Designing a minibinder against an HTR-like protein

The target is an HTR-like protein from Halorubrum.

Target sequence: MHDGTEPTATTRLLHVEDDPAFADLTATYIDRLDRDIDHEAVRTVAAATERFDEDAFDAVVCDYDLPDGTGIDFLERVREVAPEFPFVLFTGKGSEEVASEAISAGVTDYLQKGSGADQFEMLVNRLRNAVDRYRLGRQVERSIAALEAASEPIGILGAEGTYLFANEAYASVYGIDRETLVGTHWKRFYPEDEIERFTDEILPIVTEEGYWTGEATVDCVDGGRVRERLVLTHTTDGGHVCIVRGAEPVGDGPA

Starting binder sequence: EEEEEEERRQRRIRQRIMRRRMRRSMRRLQRIRARIIRTLRRMREEEEEEDEDNQEEFNGLIMGLIGLIEELWRLLEEAKEMKEEFEEEE

Backbone model:
Amino acid sequence: MHDGTEPTATTRLLHVEDDPAFADLTATYIDRLDRDIDHEAVRTVAAATERFDEDAFDAVVCDYDLPDGTGIDFLERVREVAPEFPFVLFTGKGSEEVASEAISAGVTDYLQKGSGADQFEMLVNRLRNAVDRYRLGRQVERSIAALEAASEPIGILGAEGTYLFANEAYASVYGIDRETLVGTHWKRFYPEDEIERFTDEILPIVTEEGYWTGEATVDCVDGGRVRERLVLTHTTDGGHVCIVRGAEPVGDGPA
Amino acid sequence: EEEEEEERRQRRIRQRIMRRRMRRSMRRLQRIRARIIRTLRRMREEEEEEDEDNQEEFNGLIMGLIGLIEELWRLLEEAKEMKEEFEEEE
Repeated sequence: MHDGTEPTATTRLLHVEDDPAFADLTATYIDRLDRDIDHEAVRTVAAATERFDEDAFDAVVCDYDLPDGTGIDFLERVREVAPEFPFVLFTGKGSEEVASEAISAGVTDYLQKGSGADQFEMLVNRLRNAVDRYRLGRQVERSIAALEAASEPIGILGAEGTYLFANEAYASVYGIDRETLVGTHWKRFYPEDEIERFTDEILPIVTEEGYWTGEATVDCVDGGRVRERLVLTHTTDGGHVCIVRGAEPVGDGPA
Repeated sequence: EEEEEEERRQRRIRQRIMRRRMRRSMRRLQRIRARIIRTLRRMREEEEEEDEDNQEEFNGLIMGLIGLIEELWRLLEEAKEMKEEFEEEE
């Protein structure tokens, strides 16, 4: 039964299991427990690798003992290309050594096969959790990447006046590399009279009116000066979003 | 036995609530990111035409963009907190 919300996305599961009866049993229970999980089974590390490389899966469930290697062998393959990808080791071979090996290789979760239906209920819950966490993390990464890739200079200040984020375009305005800019205080980039103007005039306007736009003179780290056209707004947490609309060297007009 | 089953039931309810929160956060991030990308593209198109009408539209796009970035940043902080809560529940 749906509650009038949009359909949920299908979860494509690659199940690596050399026992076809257990693969079928697992598929049966998954279908009963969660109709949005699409189960595909393969029997070897080689087949799993081929399928993982050819198609987009959302999660892997993998046994430890396989005809051509171990589930850890496949895990290491997956971690080379997708460090956070949901990978659950689901094995009858339970030992402290196997668990330690899996943790060192970066497994998402480790479950020992048991008897009865409870094991599949636990498996499905662990898969749901891992997939949702991974997808949220991917959306966070893609959102930050979109800001990083923008040609517009974008910077974000925390409440204490230090940069929490800047893209390359923004850092270029100030003559500093992006990694060094993050963590630096905004006052570093302005002459004393501009610092006073920001503090005494501009930041109060942003607080009172929600935004400010205007020009300011920047002391670039590489020794030059630019006149920037800046847009500022206040964040809920007491910081600021900054966009530079343009920047030109001071006193260097074309002849 | 009854207490164990009740605790298991409550744990499943809490997990379902947390997953729903994460999926909602994911959808909001997707939507706000798409709006940011569209706004950035429109800003580049308006920059190519430099007259008074385009200046007013460009200023409107800038104000839209900065608001969208503020919203995105808030959602990113919420997502980070949500991931931390999830790790503590495990």

Every structure and binding effect described here is computed, and none has been measured.

The first mutant changes the binder's methionine 63 to asparagine and isoleucine 69 to histidine; predicted binding drops sharply. In the parent sequence, Met63 rests on the target's Tyr211, and Ile69 on its Leu147, Ile154 and Val241. No reliable complex emerges, perhaps because polar groups suit these hydrophobic surfaces poorly.

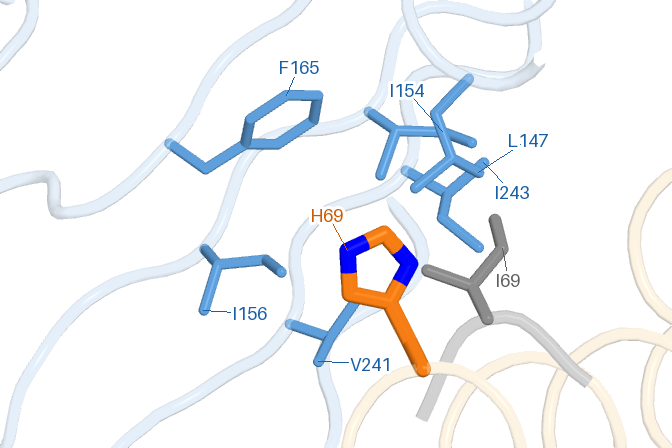
Isoleucine 69 (old, gray) to histidine (new, orange), with target residues in blue, including Leu147, Ile154 and Val241. Only one of the repeated predictions is pictured each time, with dashes for its possible hydrogen bonds; the text goes by what most predictions agree on, which may be fewer bonds.

With leucine 65 to methionine and leucine 72 to lysine, the modelled complex weakens greatly and its arrangement becomes uncertain. Leu65 normally touches the target's Ile243, and Leu72 its Ser143 and Leu147. Burying a charge at 72 is a plausible cost, though the two changes cannot be separated.

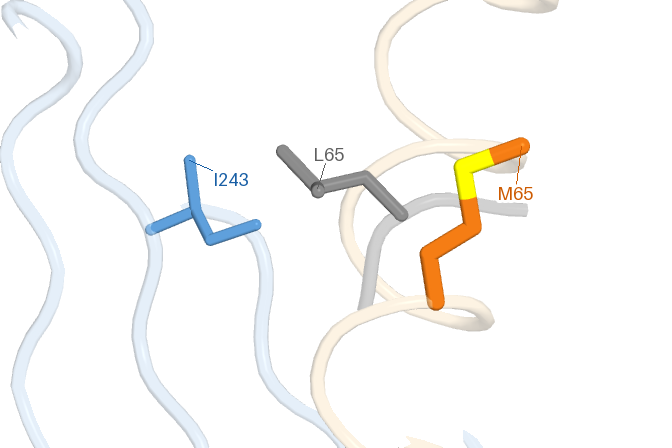
Leucine 65 to methionine, overlaid on the parent's pose, with target Ile243.

If we change leucine 72 to phenylalanine and leucine 76 to glutamine, the binder is expected to bind far less strongly. No dependable placement is found. The ring may crowd the target's Ser143 and Leu147, while glutamine offers a polar amide to the target's Val140, previously covered by leucine.

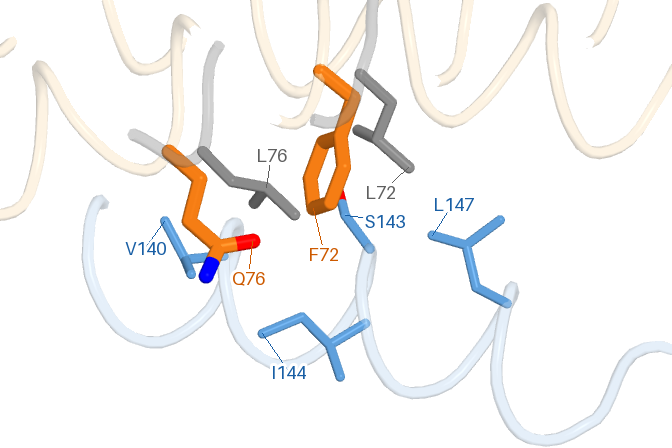
Leucine 72 to phenylalanine and leucine 76 to glutamine, with target Val140, Ser143, Ile144 and Leu147.

The mutant with leucine 72 to methionine, alanine 79 to glycine and phenylalanine 86 to methionine is predicted to be badly compromised. Yet Met72 keeps leucine's partners, and Met86 adds the target's Arg133 to its Asn129. Gly79 all but loses the target's Leu136, and glycine can destabilize a helix, but the contacts alone do not explain so large a loss.

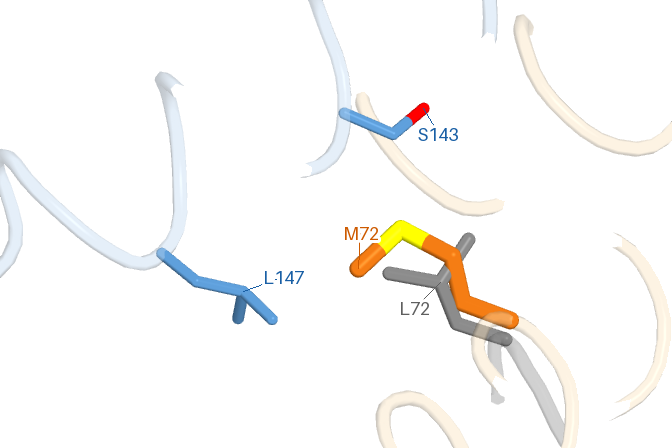
Leucine 72 to methionine, with target Ser143 and Leu147.

Changing arginine 33 to tyrosine, leucine 65 to tyrosine and leucine 72 to lysine leaves a much weaker predicted binder, with no trustworthy docking. The parent's Arg33 hydrogen-bonds to the target's Gln139 and Ser143, a network tyrosine is unlikely to reproduce. Both leucine contacts are altered too, so the blame cannot be assigned.

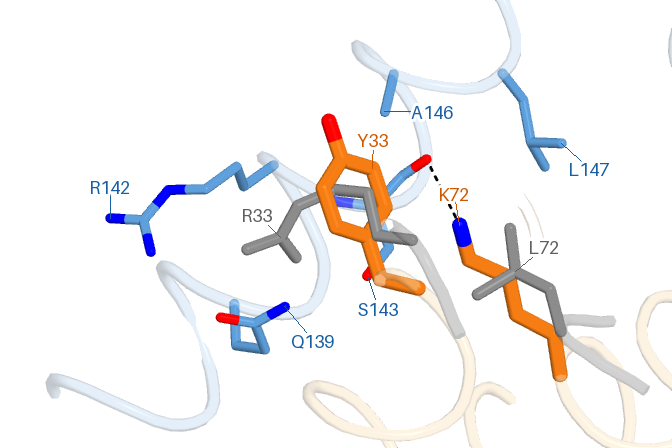
Arginine 33 to tyrosine and leucine 72 to lysine, with target Gln139, Arg142, Ser143, Ala146 and Leu147.

Next come isoleucine 69 to valine, glutamate 70 to aspartate and glutamate 90 to aspartate; computed binding holds steady. Val69 trades the target's Leu147 for Ile156 while keeping Ile154 and Val241, suggesting that a slightly smaller hydrophobic residue fits. Asp70 retains the target's Thr235 but loses Val241 and a hydrogen bond to Thr236. Position 90 makes no lasting contact in either form. The parent sequence is kept.

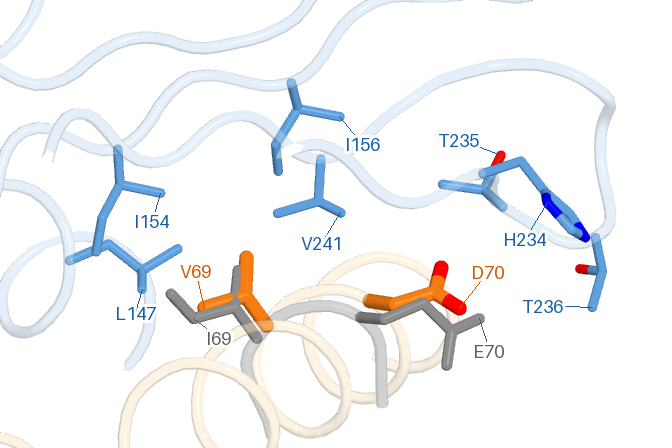
Isoleucine 69 to valine and glutamate 70 to aspartate, with target Leu147, Ile154, Ile156, Thr235, Thr236 and Val241.

Owing to isoleucine 69 to glutamate and leucine 76 to phenylalanine, the predicted complex weakens severely and has no well-defined geometry. A carboxylate would probably pay heavily for shedding water among the target's Leu147, Ile154 and Val241. Phenylalanine may also be too bulky beside its Val140.

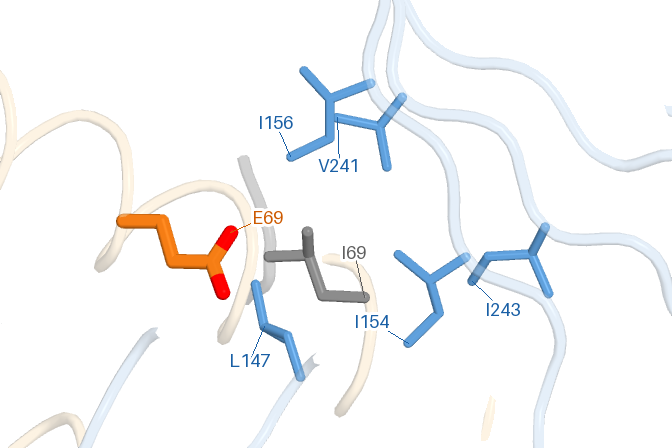
Isoleucine 69 to glutamate, overlaid on the parent's pose, with target Leu147, Ile154 and Val241.

Given leucine 65 to lysine and isoleucine 66 to tyrosine, the binder is expected to hold the target much less strongly. The parent's Ile66 nestles against the target's strand residues Val231, Leu232, Thr233, Val241 and Ile243. A large ring there and a charge next door could both disrupt the fit, and no convincing complex forms.

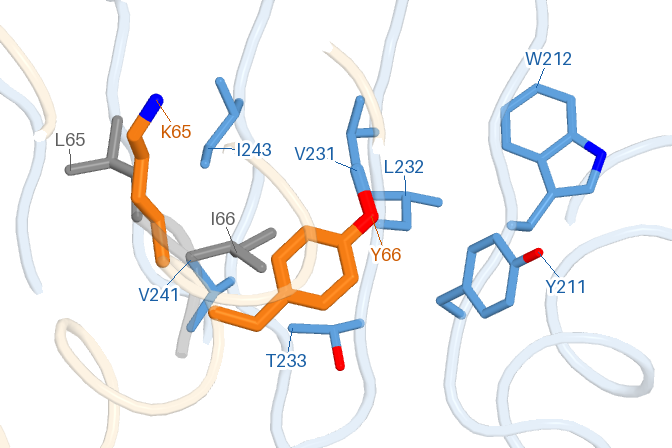
Leucine 65 to lysine and isoleucine 66 to tyrosine, with target Val231, Thr233, Val241 and Ile243.

On the binder's first helix, methionine 22 to glutamine, serine 25 to glycine and methionine 26 to phenylalanine give a heavily compromised binder in the model, with uncertain placement. The flexible methionines lie along a target helix, Met22 on Asp132, Arg133 and Leu136, and Met26 on Arg135 and Gln139. Their replacements may conform less well, and glycine may loosen the binder's helix, although Ser25 only grazes the target.

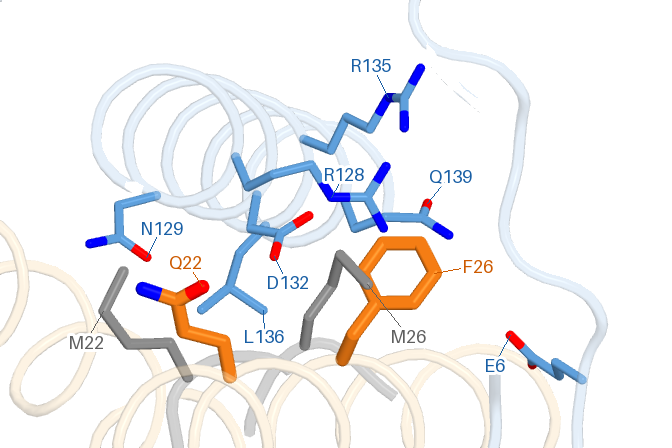
Methionine 22 to glutamine and methionine 26 to phenylalanine, with target Asp132, Arg135, Leu136 and Gln139.

Arginine 44 to threonine, leucine 65 to valine and lysine 83 to proline leave a far weaker predicted binder that cannot be reliably positioned. Arg44 and Lys83 only brush the target, so their contacts explain little. Proline may distort the second helix, and valine may fall short of the target's Ile243.

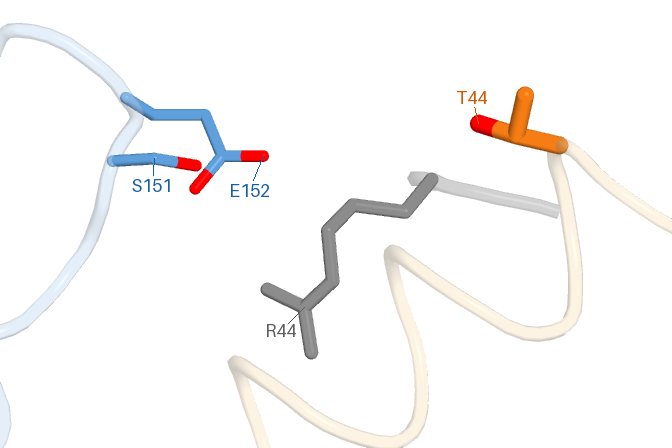
Arginine 44 to threonine, overlaid on the parent's pose, with target Ser151 and Glu152.

We try glutamine 15 to histidine with tryptophan 73 to leucine; modelled binding falls steeply, leaving no credible complex. Gln15 is marginal here, whereas Trp73 spreads over the target's Ile156, Leu164 and Phe165. Leucine is hydrophobic too, but probably too small to cover that patch.

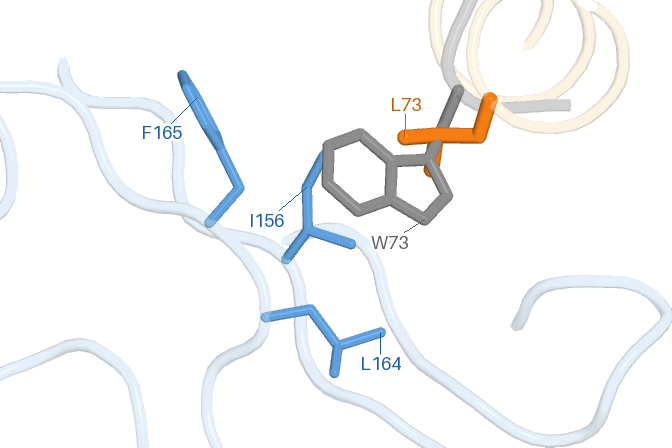
Tryptophan 73 to leucine, with target Ile156, Leu164 and Phe165.

With methionine 22 to aspartate and methionine 63 to threonine, the computed complex weakens greatly and its pose is unresolved. Aspartate would bring negative charge near the target's Asp132, and short threonine may not reach its Tyr211. As with glutamine at 22 and asparagine at 63, lost nonpolar packing is a possible cause.

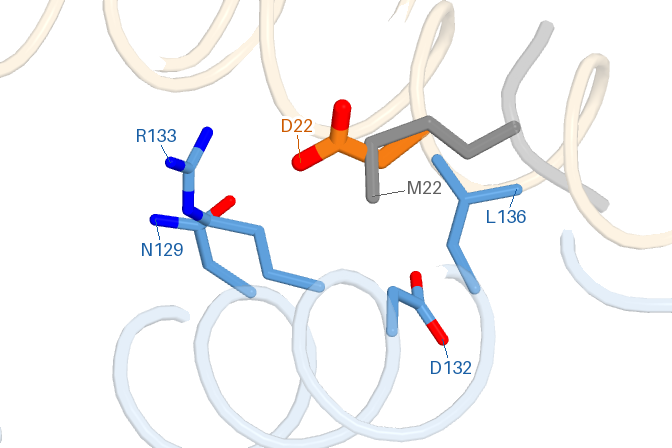
Methionine 22 to aspartate, with target Asp132, Arg133 and Leu136.

If we change phenylalanine 58 to tyrosine and lysine 83 to arginine, the binder is expected to bind more strongly. Lys83 made only glancing contact, but Arg83 forms a salt bridge with the target's Glu84, hydrogen-bonds to its Arg133 backbone and lies against Leu136 and Gly137. These gains plausibly outweigh the nearby positive charge of Arg133. Position 58 shifts from skimming the target's Arg245 to skimming its Glu152, and may also contribute. This mutant becomes the parent sequence.

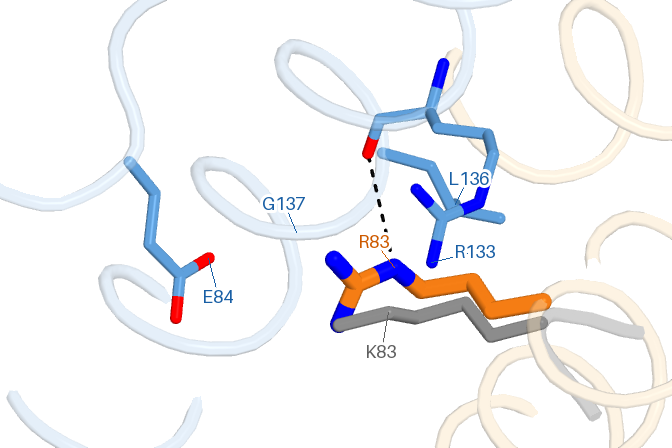
Lysine 83 to arginine, with target Glu84, Arg133, Leu136 and Gly137.

The mutant with leucine 40 to valine and arginine 74 to lysine behaves as a much poorer binder in the prediction. Leu40 reaches the target's loop residues Ala150 and Glu152, while valine makes no stable contact. Position 74 stays at the fringe of the target's Thr236, so lost reach at 40 is the likelier explanation.

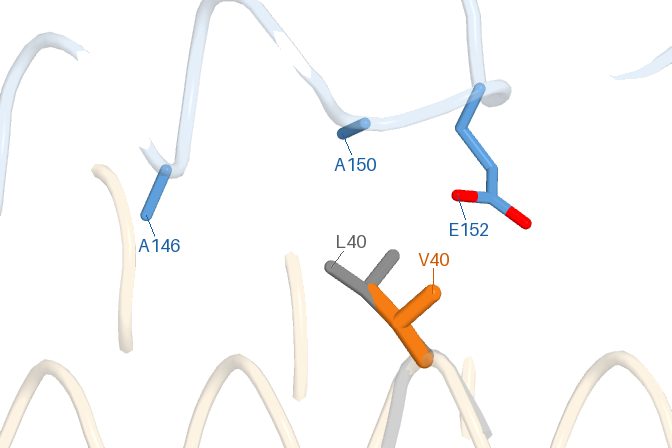
Leucine 40 to valine, with target Ala146, Ala150 and Glu152.

Arginine 16 to alanine, isoleucine 62 to threonine and glutamate 70 to arginine leave a stronger predicted binder. Arg70 gives up glutamate's contact with the target's Val241 but keeps Thr235 and hydrogen-bonds to Thr233, whose hydroxyl suits a polar partner. Thr62 exchanges the target's Val231 for Ile243 and keeps Arg245. Position 16 remains out of steady contact, while the binder's Gln15 and Arg19 gain hydrogen bonds to the target's Asn125. No single change can be credited, and all three enter the parent sequence.

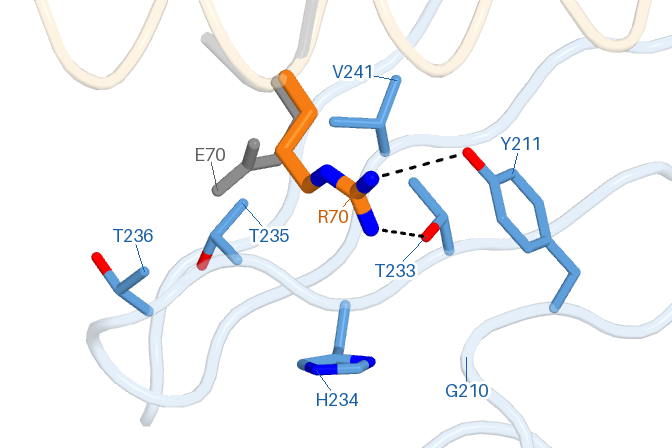
Glutamate 70 to arginine, with target Thr233, Thr235 and Val241.

Now we try glutamine 30 to threonine, isoleucine 69 to glycine and tryptophan 73 to methionine; predicted binding plunges, and no firm pose remains. Shrinking 69 and 73 probably uncovers the hydrophobic target surface running from Leu147 to Phe165. Gln30's contact with the target's Gln139 may suffer too.

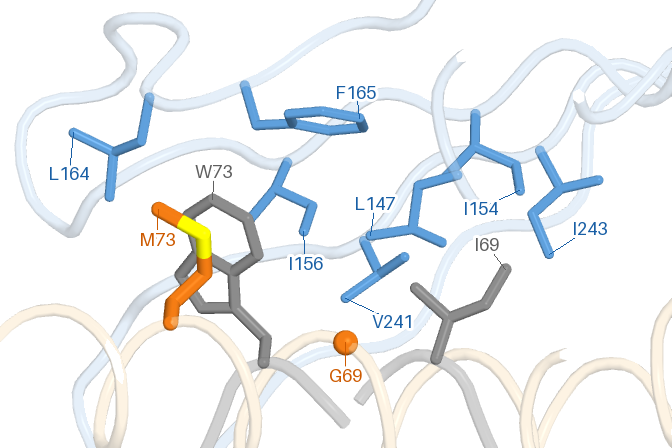
Isoleucine 69 to glycine and tryptophan 73 to methionine, with target Leu147, Ile154, Ile156, Leu164, Phe165 and Val241.

Owing to arginine 19 to lysine, leucine 29 to tyrosine and isoleucine 37 to leucine, the modelled complex weakens drastically and becomes ill-defined. Lysine keeps the charge but may not reproduce Arg19's hydrogen bonds to the target's Asn125 and Asn129. The other changes could disturb packing on its Gln139 and Ala146.

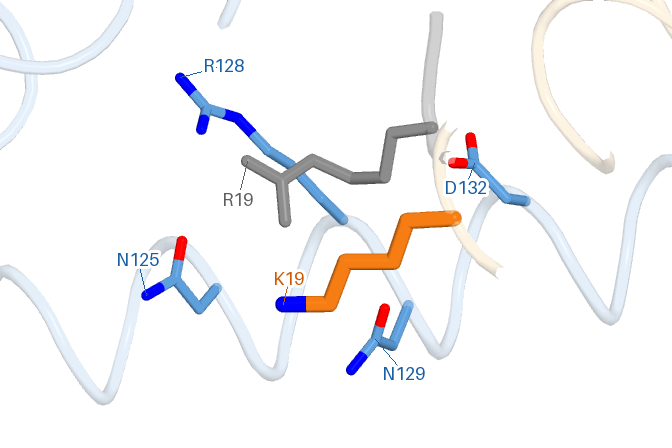
Arginine 19 to lysine, with target Asn125, Arg128, Asn129 and Asp132.

The best design therefore carries Ala16, Tyr58, Thr62, Arg70 and Arg83, and is predicted to bind far better than the starting binder. In its confidently modelled complex, Tyr58 hydrogen-bonds to the target's Glu152. Arg83 keeps its backbone hydrogen bond, although its salt bridge does not persist.

Final binder sequence: EEEEEEERRQRRIRQAIMRRRMRRSMRRLQRIRARIIRTLRRMREEEEEEDEDNQEEYNGLTMGLIGLIRELWRLLEEAKEMREEFEEEE

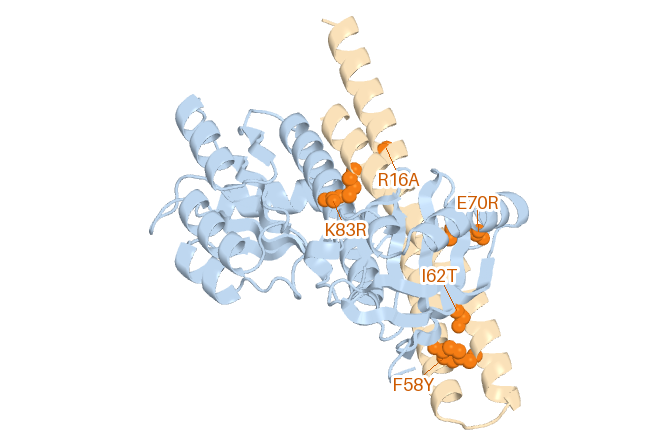
The final complex, target pale blue and binder pale orange, with changed side chains as orange spheres.

Since every mutant combines changes, preferences at single positions are inferences. The predictions favor a hydrophobic face on the binder's second helix: isoleucine at 66, isoleucine or valine at 69, leucines at 65, 72 and 76, and broad tryptophan at 73. These cover the target's strands and its helical Val140 and Leu147. They also favor long nonpolar side chains at binder positions 22, 26, 40 and 63.

Around that face, the predictions favor arginines able to hydrogen-bond: binder Arg19 to target Asn125 and Asn129, Arg33 to Gln139 and Ser143, Arg70 to Thr233, and Arg83 to the Arg133 backbone. They argue against polar groups in the hydrophobic face, rings replacing its aliphatic residues, shortening at 40 or 73, and glycine or proline within the helices.